Client: Which surface of the target does the binder cover?

Consultant: It covers a patch of helices and loops, with a little strand, on 2-keto-4-pentenoate hydratase from Actinophytocola, or possibly on one domain of it. The structures and outcomes we discuss all come from computed models judged at the interface, and none is measured.

Client: The target sequence is: MTAARFSPGALVEGPAAASIAFVLGSDVDGGTVWDVLAATRALCPVIVTGDRHVLGSPVPVPPVDLRLLGVVLERGGEVVATAAGAAQGHPAAAVAALGPLRAGEIVVTGPLASVGEVRSGDVLVASVGRLGSVEAAVV

The starting binder, a nanobody, is: QVQLVESGGGLVQAGDSLRLSCAASGRTSLLPRMGWFRQAPGKERERVASIKVSDGSTDYADSVKGRFTISRDNAKRTLYLQMNTLKPEDTAVYYCAALNSYGILYWGQGTQVTVSS

Co-folded model of the target and the binder:
């Protein structure tokens, strides 16, 4: 799983995914799940197309196993992909692997629930258990 | 399913010592890492110290090295922070944190430490 720094932008045609974002409330110097979770102020559901992200509303980190969160991607009201938070290991471990991070940064996991093609005008919804959902149209 | 309760905070003068305690209860049979964090008003929460239960190895923020000591009493499920040579900049709410074997991070409600000059 390759995490990336948040890059906001309109959703574009091509592959799409649902992911999780980590909103950091303090600096992360270490490379462990402990370091990332301790520094995380909130989590968001995310829609990903290309290198662009649309974030849902932030939710305080729930005291649950993030690997077991259900992840659902919908297109046009139909479920097109599902995954678990652990699709490629612990989500916080993927964030830790990105390297040193600073307070205020937002880091998005690699794609969890993916579909190969979305087109202009498609309405996407990414839903993550305990975190809620986010909706946006492809431009 | 883990509750953490801090105690031992208070108002002290610069140069004084305090010992914070964190009692863990609930499903505490395996907490591979525990630690102390602090948050001063208007600032981000920062790591103070942590301890890895398996080998007892410790880690400290640079600002507290040589002054603070983290320790744990396995039999009593209690984490301690001995704070010596306190400075006004140590003023903060101190939080206990524990990570369980499933990667779930638990926090206590915090204890206030105020160091007057």
């Amino acid at each position: 799983m390759t995490a990336a720094r948040f890059s906001p932008g309109a959703l574009v045609e091509g592959p799409a995914a649902a992911s999780i974002a980590f909103v950091l409330g303090s600096d992360v110097d270490g490379g462990t799940v402990w370091d990332v979770l301790a520094a995380t102020r909130a989590l968001c559901p995310v829609i990903v197309t290309g290198d662009r992200h649309v974030l849902g509303s932030p939710v305080p980190v729930p005291p649950v196993d993030l690997r077991l969160l259900g992840v659902v991607l919908e297109r046009g009201g139909e479920v097109v992909a599902t995954a678990a938070g652990a699709a490629q290991g612990h989500p916080a471990a993927a964030v830790a692997a990105l390297g040193p991070l600073r307070a205020g940064e937002i880091v998005v996991t690699g794609p969890l629930a993916s579909v190969g093609e979305v087109r202009s005008g498609d309405v996407l919804v990414a839903s993550v258990g305990r975190l809620g959902s986010v909706e946006a149209a492809v431009v | 399913q883990v509750q953490l309760v801090e105690s031992g905070g208070g108002l002290v003068q610069a140069g004084d010592s305090l010992r914070l305690s964190c009692a863990a209860s609930g499903r505490t049979s395996l907490l591979p890492r525990m630690g102390w964090f602090r948050q001063a008003p208007g600032k981000e929460r920062e790591r103070v110290a942590s301890i890895k239960v398996s080998d007892g190895s410790t880690d400290y923020a640079d600002s507290v090295k040589g002054r603070f000591t983290i320790s744990r009493d396995n039999a009593k499920r209690t984490l301690y922070l001995q704070m010596n040579t306190l400075k006004p900049e140590d003023t903060a709410v101190y939080y206990c944190a524990a990570l369980n074997s499933y990667g779930i991070l638990y926090w206590g409600q915090g204890t206030q430490v105020t160091v007057s000059s």

How do they meet?

Consultant: Numbering runs sequentially along each chain, without an antibody scheme. The target's helical Trp34 is surrounded by the binder's Arg33, Phe37, Ser50, Ala97, Leu99 and Leu105. Binder Ile104 lies against a target loop at Pro63, Val64 and Asp65, while framework residues Glu44 and Trp107 meet the target's Gly25 and Ala38, respectively.

Client: What does Ala97Tyr/Ala98Tyr do? In the binder's CDR3, Ala97 rests against target Trp34 and Ala98 just grazes it.

Consultant: This variant scores far below the starting design. It has no reliable docked position, so no new contacts can be described. Two large rings probably need more room than the alanines leave.

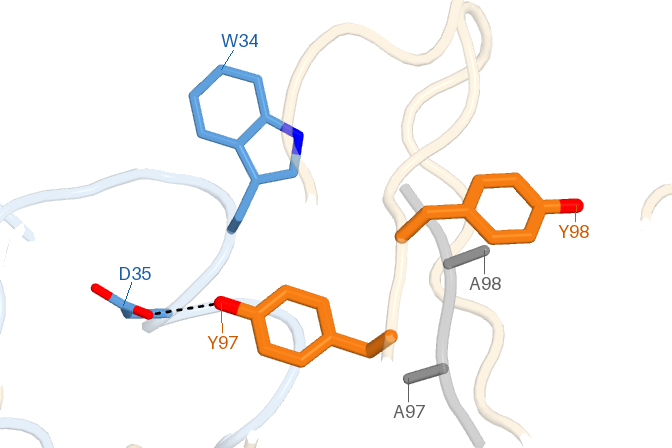
Ala97Tyr/Ala98Tyr near target Trp34 and Asp35, with old side chains gray, new ones orange and target residues blue. Only one of the repeated predictions is pictured each time, with dashes for its possible hydrogen bonds; only those that persist from model to model count as bonds in the text.

Client: And Ser50Arg/Ala97Pro? Ser50, in CDR2, also sits against the target's Trp34.

Consultant: It is predicted to bind far worse than the start, and its placement is uncertain. Arginine may crowd the tryptophan, or proline may disturb the backbone leading into CDR3. The pair doesn't tell us which.

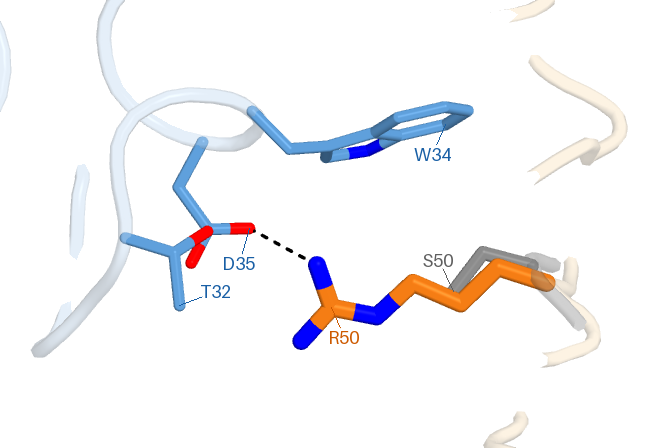
Ser50Arg with target Thr32, Trp34 and Asp35.

Client: What about Asn100Asp, at a CDR3 position with no consistent target contact?

Consultant: That replacement is expected to help, and the variant becomes the current lead. Aspartate makes no lasting contact either, so contacts don't explain the gain. It adds negative charge with little change in shape, which might influence the loop.

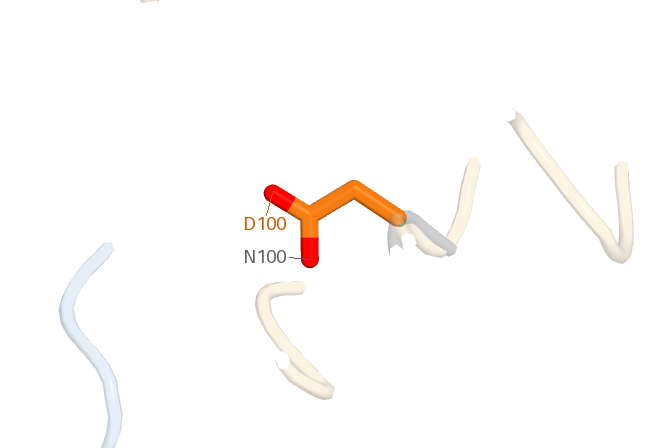
Asn100Asp, with no target residue close enough to draw.

Client: How does Gly35Ala/Tyr102Leu compare? Binder Gly35 in CDR1 brushes target Trp34, and Tyr102 in CDR3 lightly touches target Asp65 and Arg67.

Consultant: It scores far below the current lead, with no dependable binding arrangement. Even a methyl group may be too much beside the tryptophan, though losing the tyrosine could also matter.

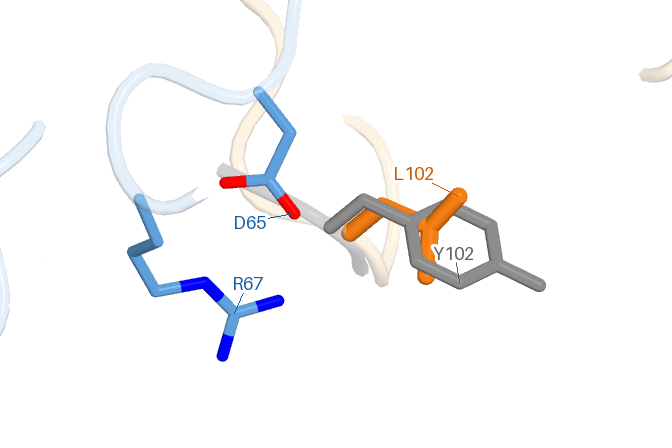
Tyr102Leu laid onto the earlier design's pose, with target Asp65 and Arg67.

Client: Suppose those same lightly touching positions get Gly35Ile/Tyr102Asp.

Consultant: The pair is expected to hurt badly, and the model cannot settle where the binder sits. Isoleucine adds bulk where glycine has no side chain. Aspartate could in principle pair with the target's Arg67, but it could also repel Asp65. Neither replacement can be blamed separately.

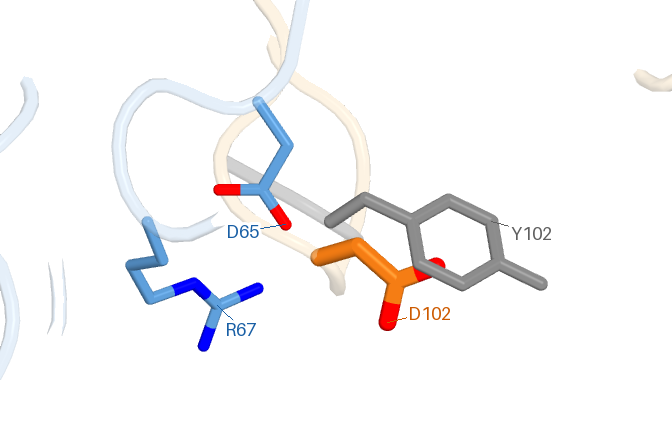
Tyr102Asp with target Asp65 and Arg67.

Client: What happens with Leu99Gln/Tyr102Phe? Leu99 in CDR3 lies against target Trp34, and Tyr102 has those light contacts with Asp65 and Arg67.

Consultant: Predicted binding is far worse than for the current lead, and no trustworthy complex emerges. Glutamine puts a polar amide where leucine offers a greasy surface to the ring, a plausible cause. Still, the tyrosine's hydroxyl disappears at the same time.

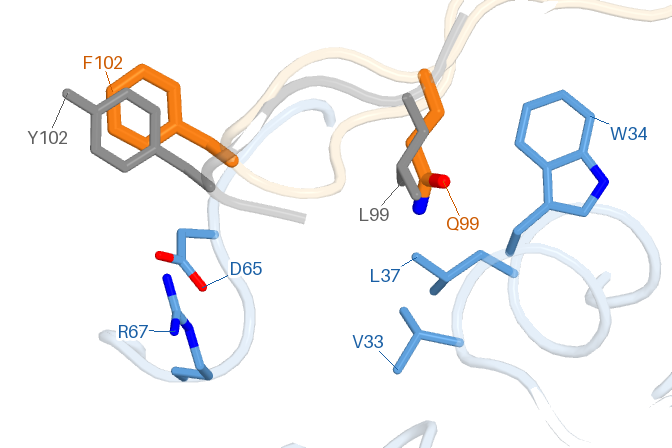
Leu99Gln/Tyr102Phe with target Val33, Trp34, Leu37, Asp65 and Arg67.

Client: And Arg33Leu alone? That CDR1 arginine leans on the target's Trp34.

Consultant: The variant falls far below the current lead and has no convincing position on the target. Here one replacement is responsible. Arginine can lay its long chain and flat, charged tip against an aromatic ring, and leucine apparently cannot substitute just by being hydrophobic.

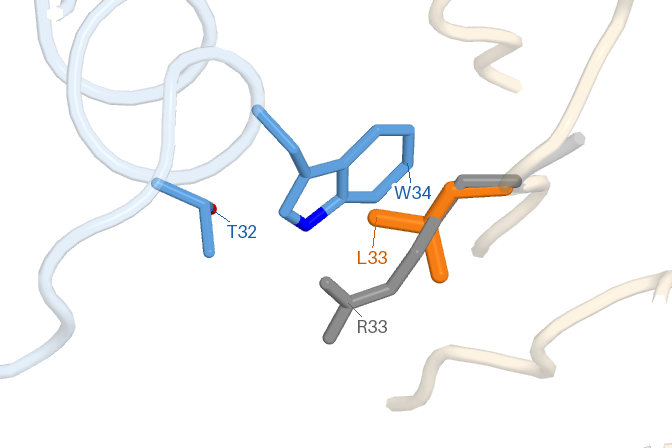
Arg33Leu laid onto the earlier design's pose, with target Thr32 and Trp34.

Client: What about Ser50Ile/Ala97Leu, changing two small binder residues that touch target Trp34?

Consultant: It is predicted to bind much worse, with the docking unresolved. Branched hydrophobic side chains often suit a tryptophan, but these two together may fill the space the ring itself needs.

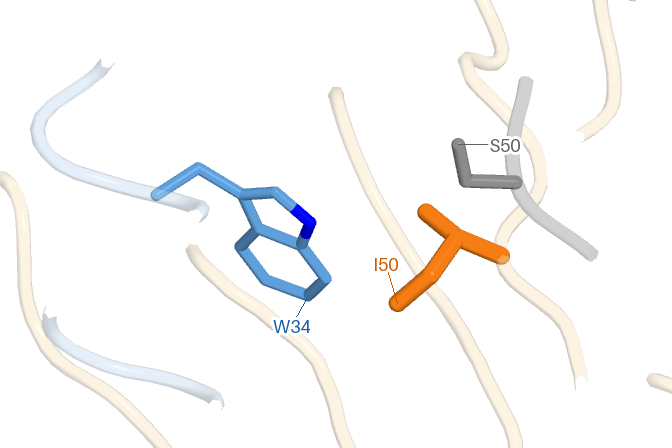
Ser50Ile with target Trp34.

Client: How does Arg33Met/Met34Tyr fare? Arg33 contacts target Trp34, while the binder's own Met34 only skims it.

Consultant: This one scores far below the current lead, and its contacts cannot be read reliably. Methionine is long but, like leucine, lacks arginine's charged tip, which fits a need for arginine here. The added tyrosine could also disrupt the nanobody's own packing.

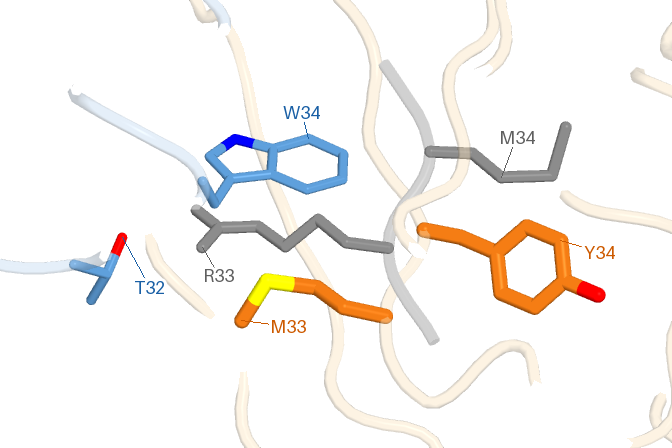
Arg33Met/Met34Tyr with target Thr32 and Trp34.

Client: Take Ser54Arg/Leu105Pro. Ser54 in CDR2 has no regular target contact, and Leu105 in CDR3 touches target Trp34, Leu37 and Ala38.

Consultant: These replacements are expected to hurt greatly, leaving no credible bound arrangement. Proline is the likelier cause, since it removes a leucine covering the helix's hydrophobic face and constrains the backbone. An effect of the arginine can't be excluded.

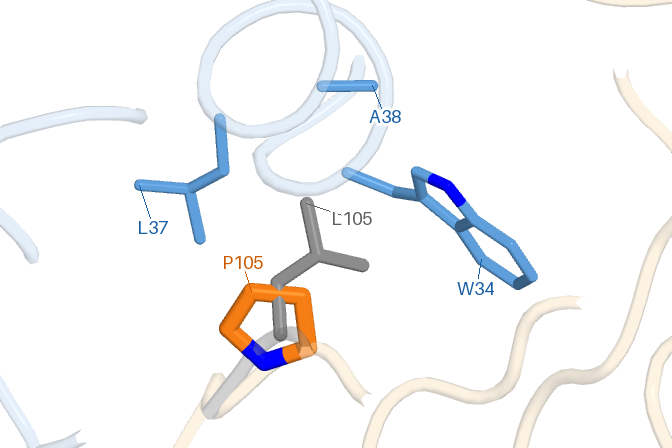
Leu105Pro with target Trp34, Leu37 and Ala38.

Client: What does Pro32Glu do? This CDR1 proline makes no sustained contact with the target.

Consultant: It scores above the current lead and takes its place, keeping Asn100Asp. The glutamate also lacks a steady contact, so the interface offers no direct explanation. A freer backbone next to binder Arg33, or the added charge, might contribute.

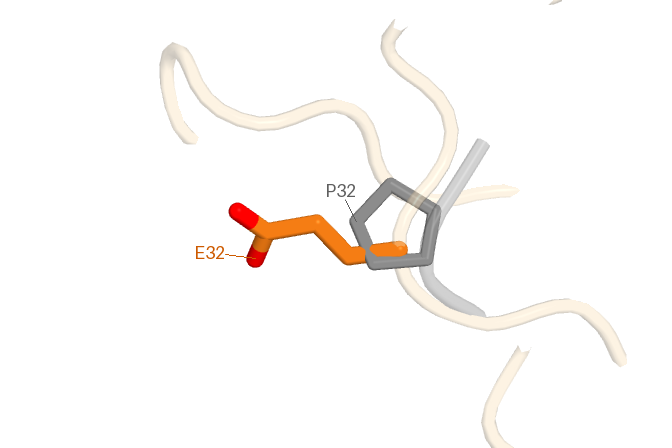
Pro32Glu, with no target residue near enough to show.

Client: And Gly35Met/Ser50Phe? Binder Gly35 grazes target Trp34, and Ser50 sits against it.

Consultant: The variant is predicted to bind far worse than the current lead, and where it would dock is unclear. Both replacements add bulk beside the tryptophan, so crowding is again a reasonable inference.

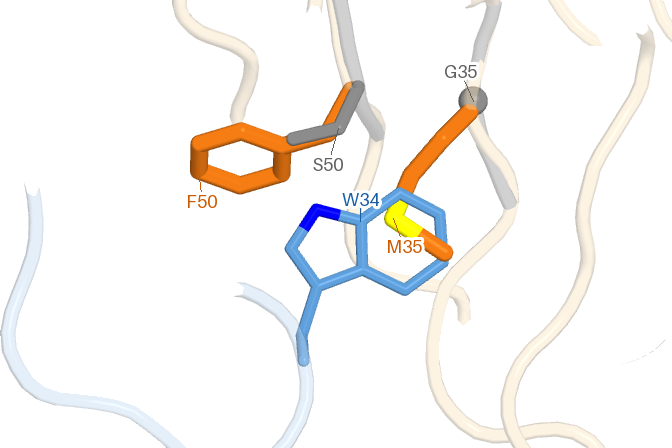
Gly35Met/Ser50Phe laid onto the earlier design's pose, with target Trp34.

Client: What about Leu99Val, by itself, where the leucine meets target Trp34?

Consultant: It scores far below the current lead, without a dependable pose. Valine is hydrophobic too, but it is shorter and branches closer to the backbone. Together with the glutamine variant, this suggests the position needs leucine's reach and shape as well as its nonpolar character.

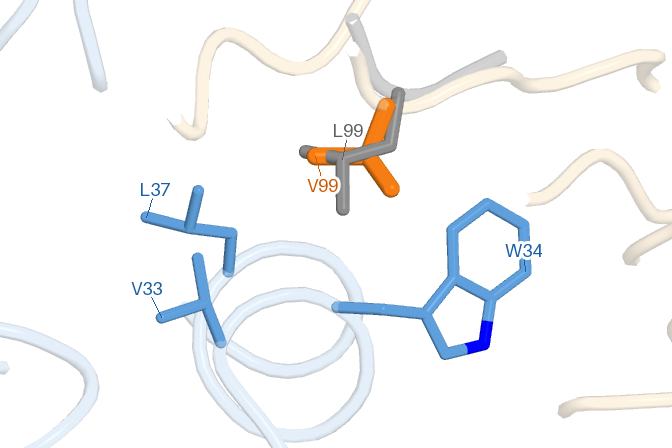
Leu99Val with target Val33, Trp34 and Leu37.

Client: How does Ser50Asp/Gly103Asn compare? Ser50 touches target Trp34, and Gly103 in CDR3 has only faint contact with target Leu37 and His90.

Consultant: It is predicted to bind better and becomes the current lead. Asp50 still lies against Trp34 and now forms a hydrogen bond with it, while Asn103 settles against the target's Val33 and His90. Aspartate is compact and can accept a bond from the tryptophan's ring NH, which may distinguish it from arginine, isoleucine and phenylalanine here. Both replacements gain contacts, so neither gets sole credit.

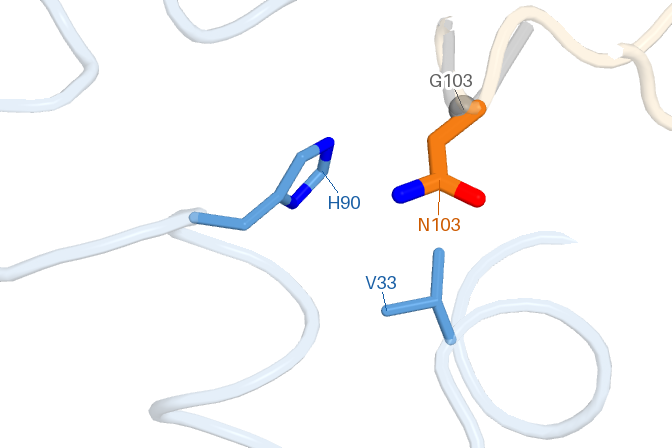
Gly103Asn with target Val33 and His90.

Client: And Asp55Ser/Ala97Gly? Asp55 in CDR2 has no persistent target contact, and Ala97 rests on target Trp34.

Consultant: The pair is expected to help, making this variant the current lead. Ser55 has no consistent contact either, and Gly97 only brushes Trp34, so added contact doesn't explain the gain. Removing the methyl group may let the ring sit more comfortably, which would fit the poor results of variants with tyrosine, proline or leucine there. The serine could contribute too.

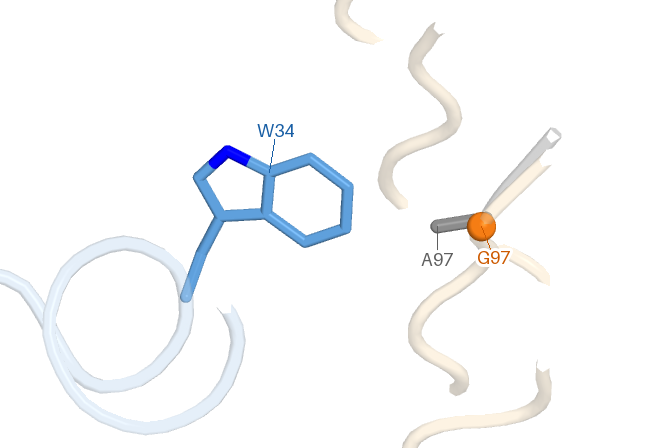
Ala97Gly with target Trp34.

Client: Which design comes out best overall?

Consultant: The one carrying Pro32Glu/Ser50Asp/Asp55Ser/Ala97Gly/Asn100Asp/Gly103Asn. It scores far above the start, and its interface is predicted with confidence. In that model, binder Glu44 also forms a salt bridge with target Arg41, and binder Tyr106 meets target Pro63, though neither binder residue is replaced.

Its sequence is: QVQLVESGGGLVQAGDSLRLSCAASGRTSLLERMGWFRQAPGKERERVADIKVSSGSTDYADSVKGRFTISRDNAKRTLYLQMNTLKPEDTAVYYCGALDSYNILYWGQGTQVTVSS

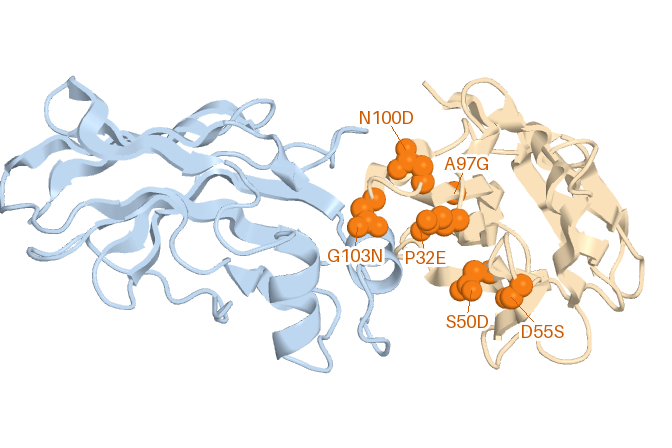
The whole final complex, with the target pale blue, the binder pale orange and side chains that differ from the start as orange spheres.

Client: So what does this target want from a binder?

Consultant: The predictions favor a closely fitted pocket for the target's Trp34, lined by binder Arg33, Phe37, Leu99 and Leu105, with Asp50 supplying a hydrogen bond. The clearest evidence is for Arg33 and Leu99, where single replacements cause large predicted losses. Binder positions 35 and 97 appear to suit glycine, although both are changed only in pairs.

Around that pocket, the best model has hydrophobic Ile104 and Tyr106 on the target loop at Pro63, Asn103 against target Val33 and His90, and acidic Glu44 facing target Arg41. Acidic residues at binder positions 32 and 100 are also favored, without steady contacts to explain why.

The predictions argue against adding bulk around the tryptophan, shortening Leu99 or swapping Arg33 for a plain hydrophobic side chain. Proline at binder position 97 or 105 and any replacement of Tyr102 also call for caution, though these appear only alongside other changes.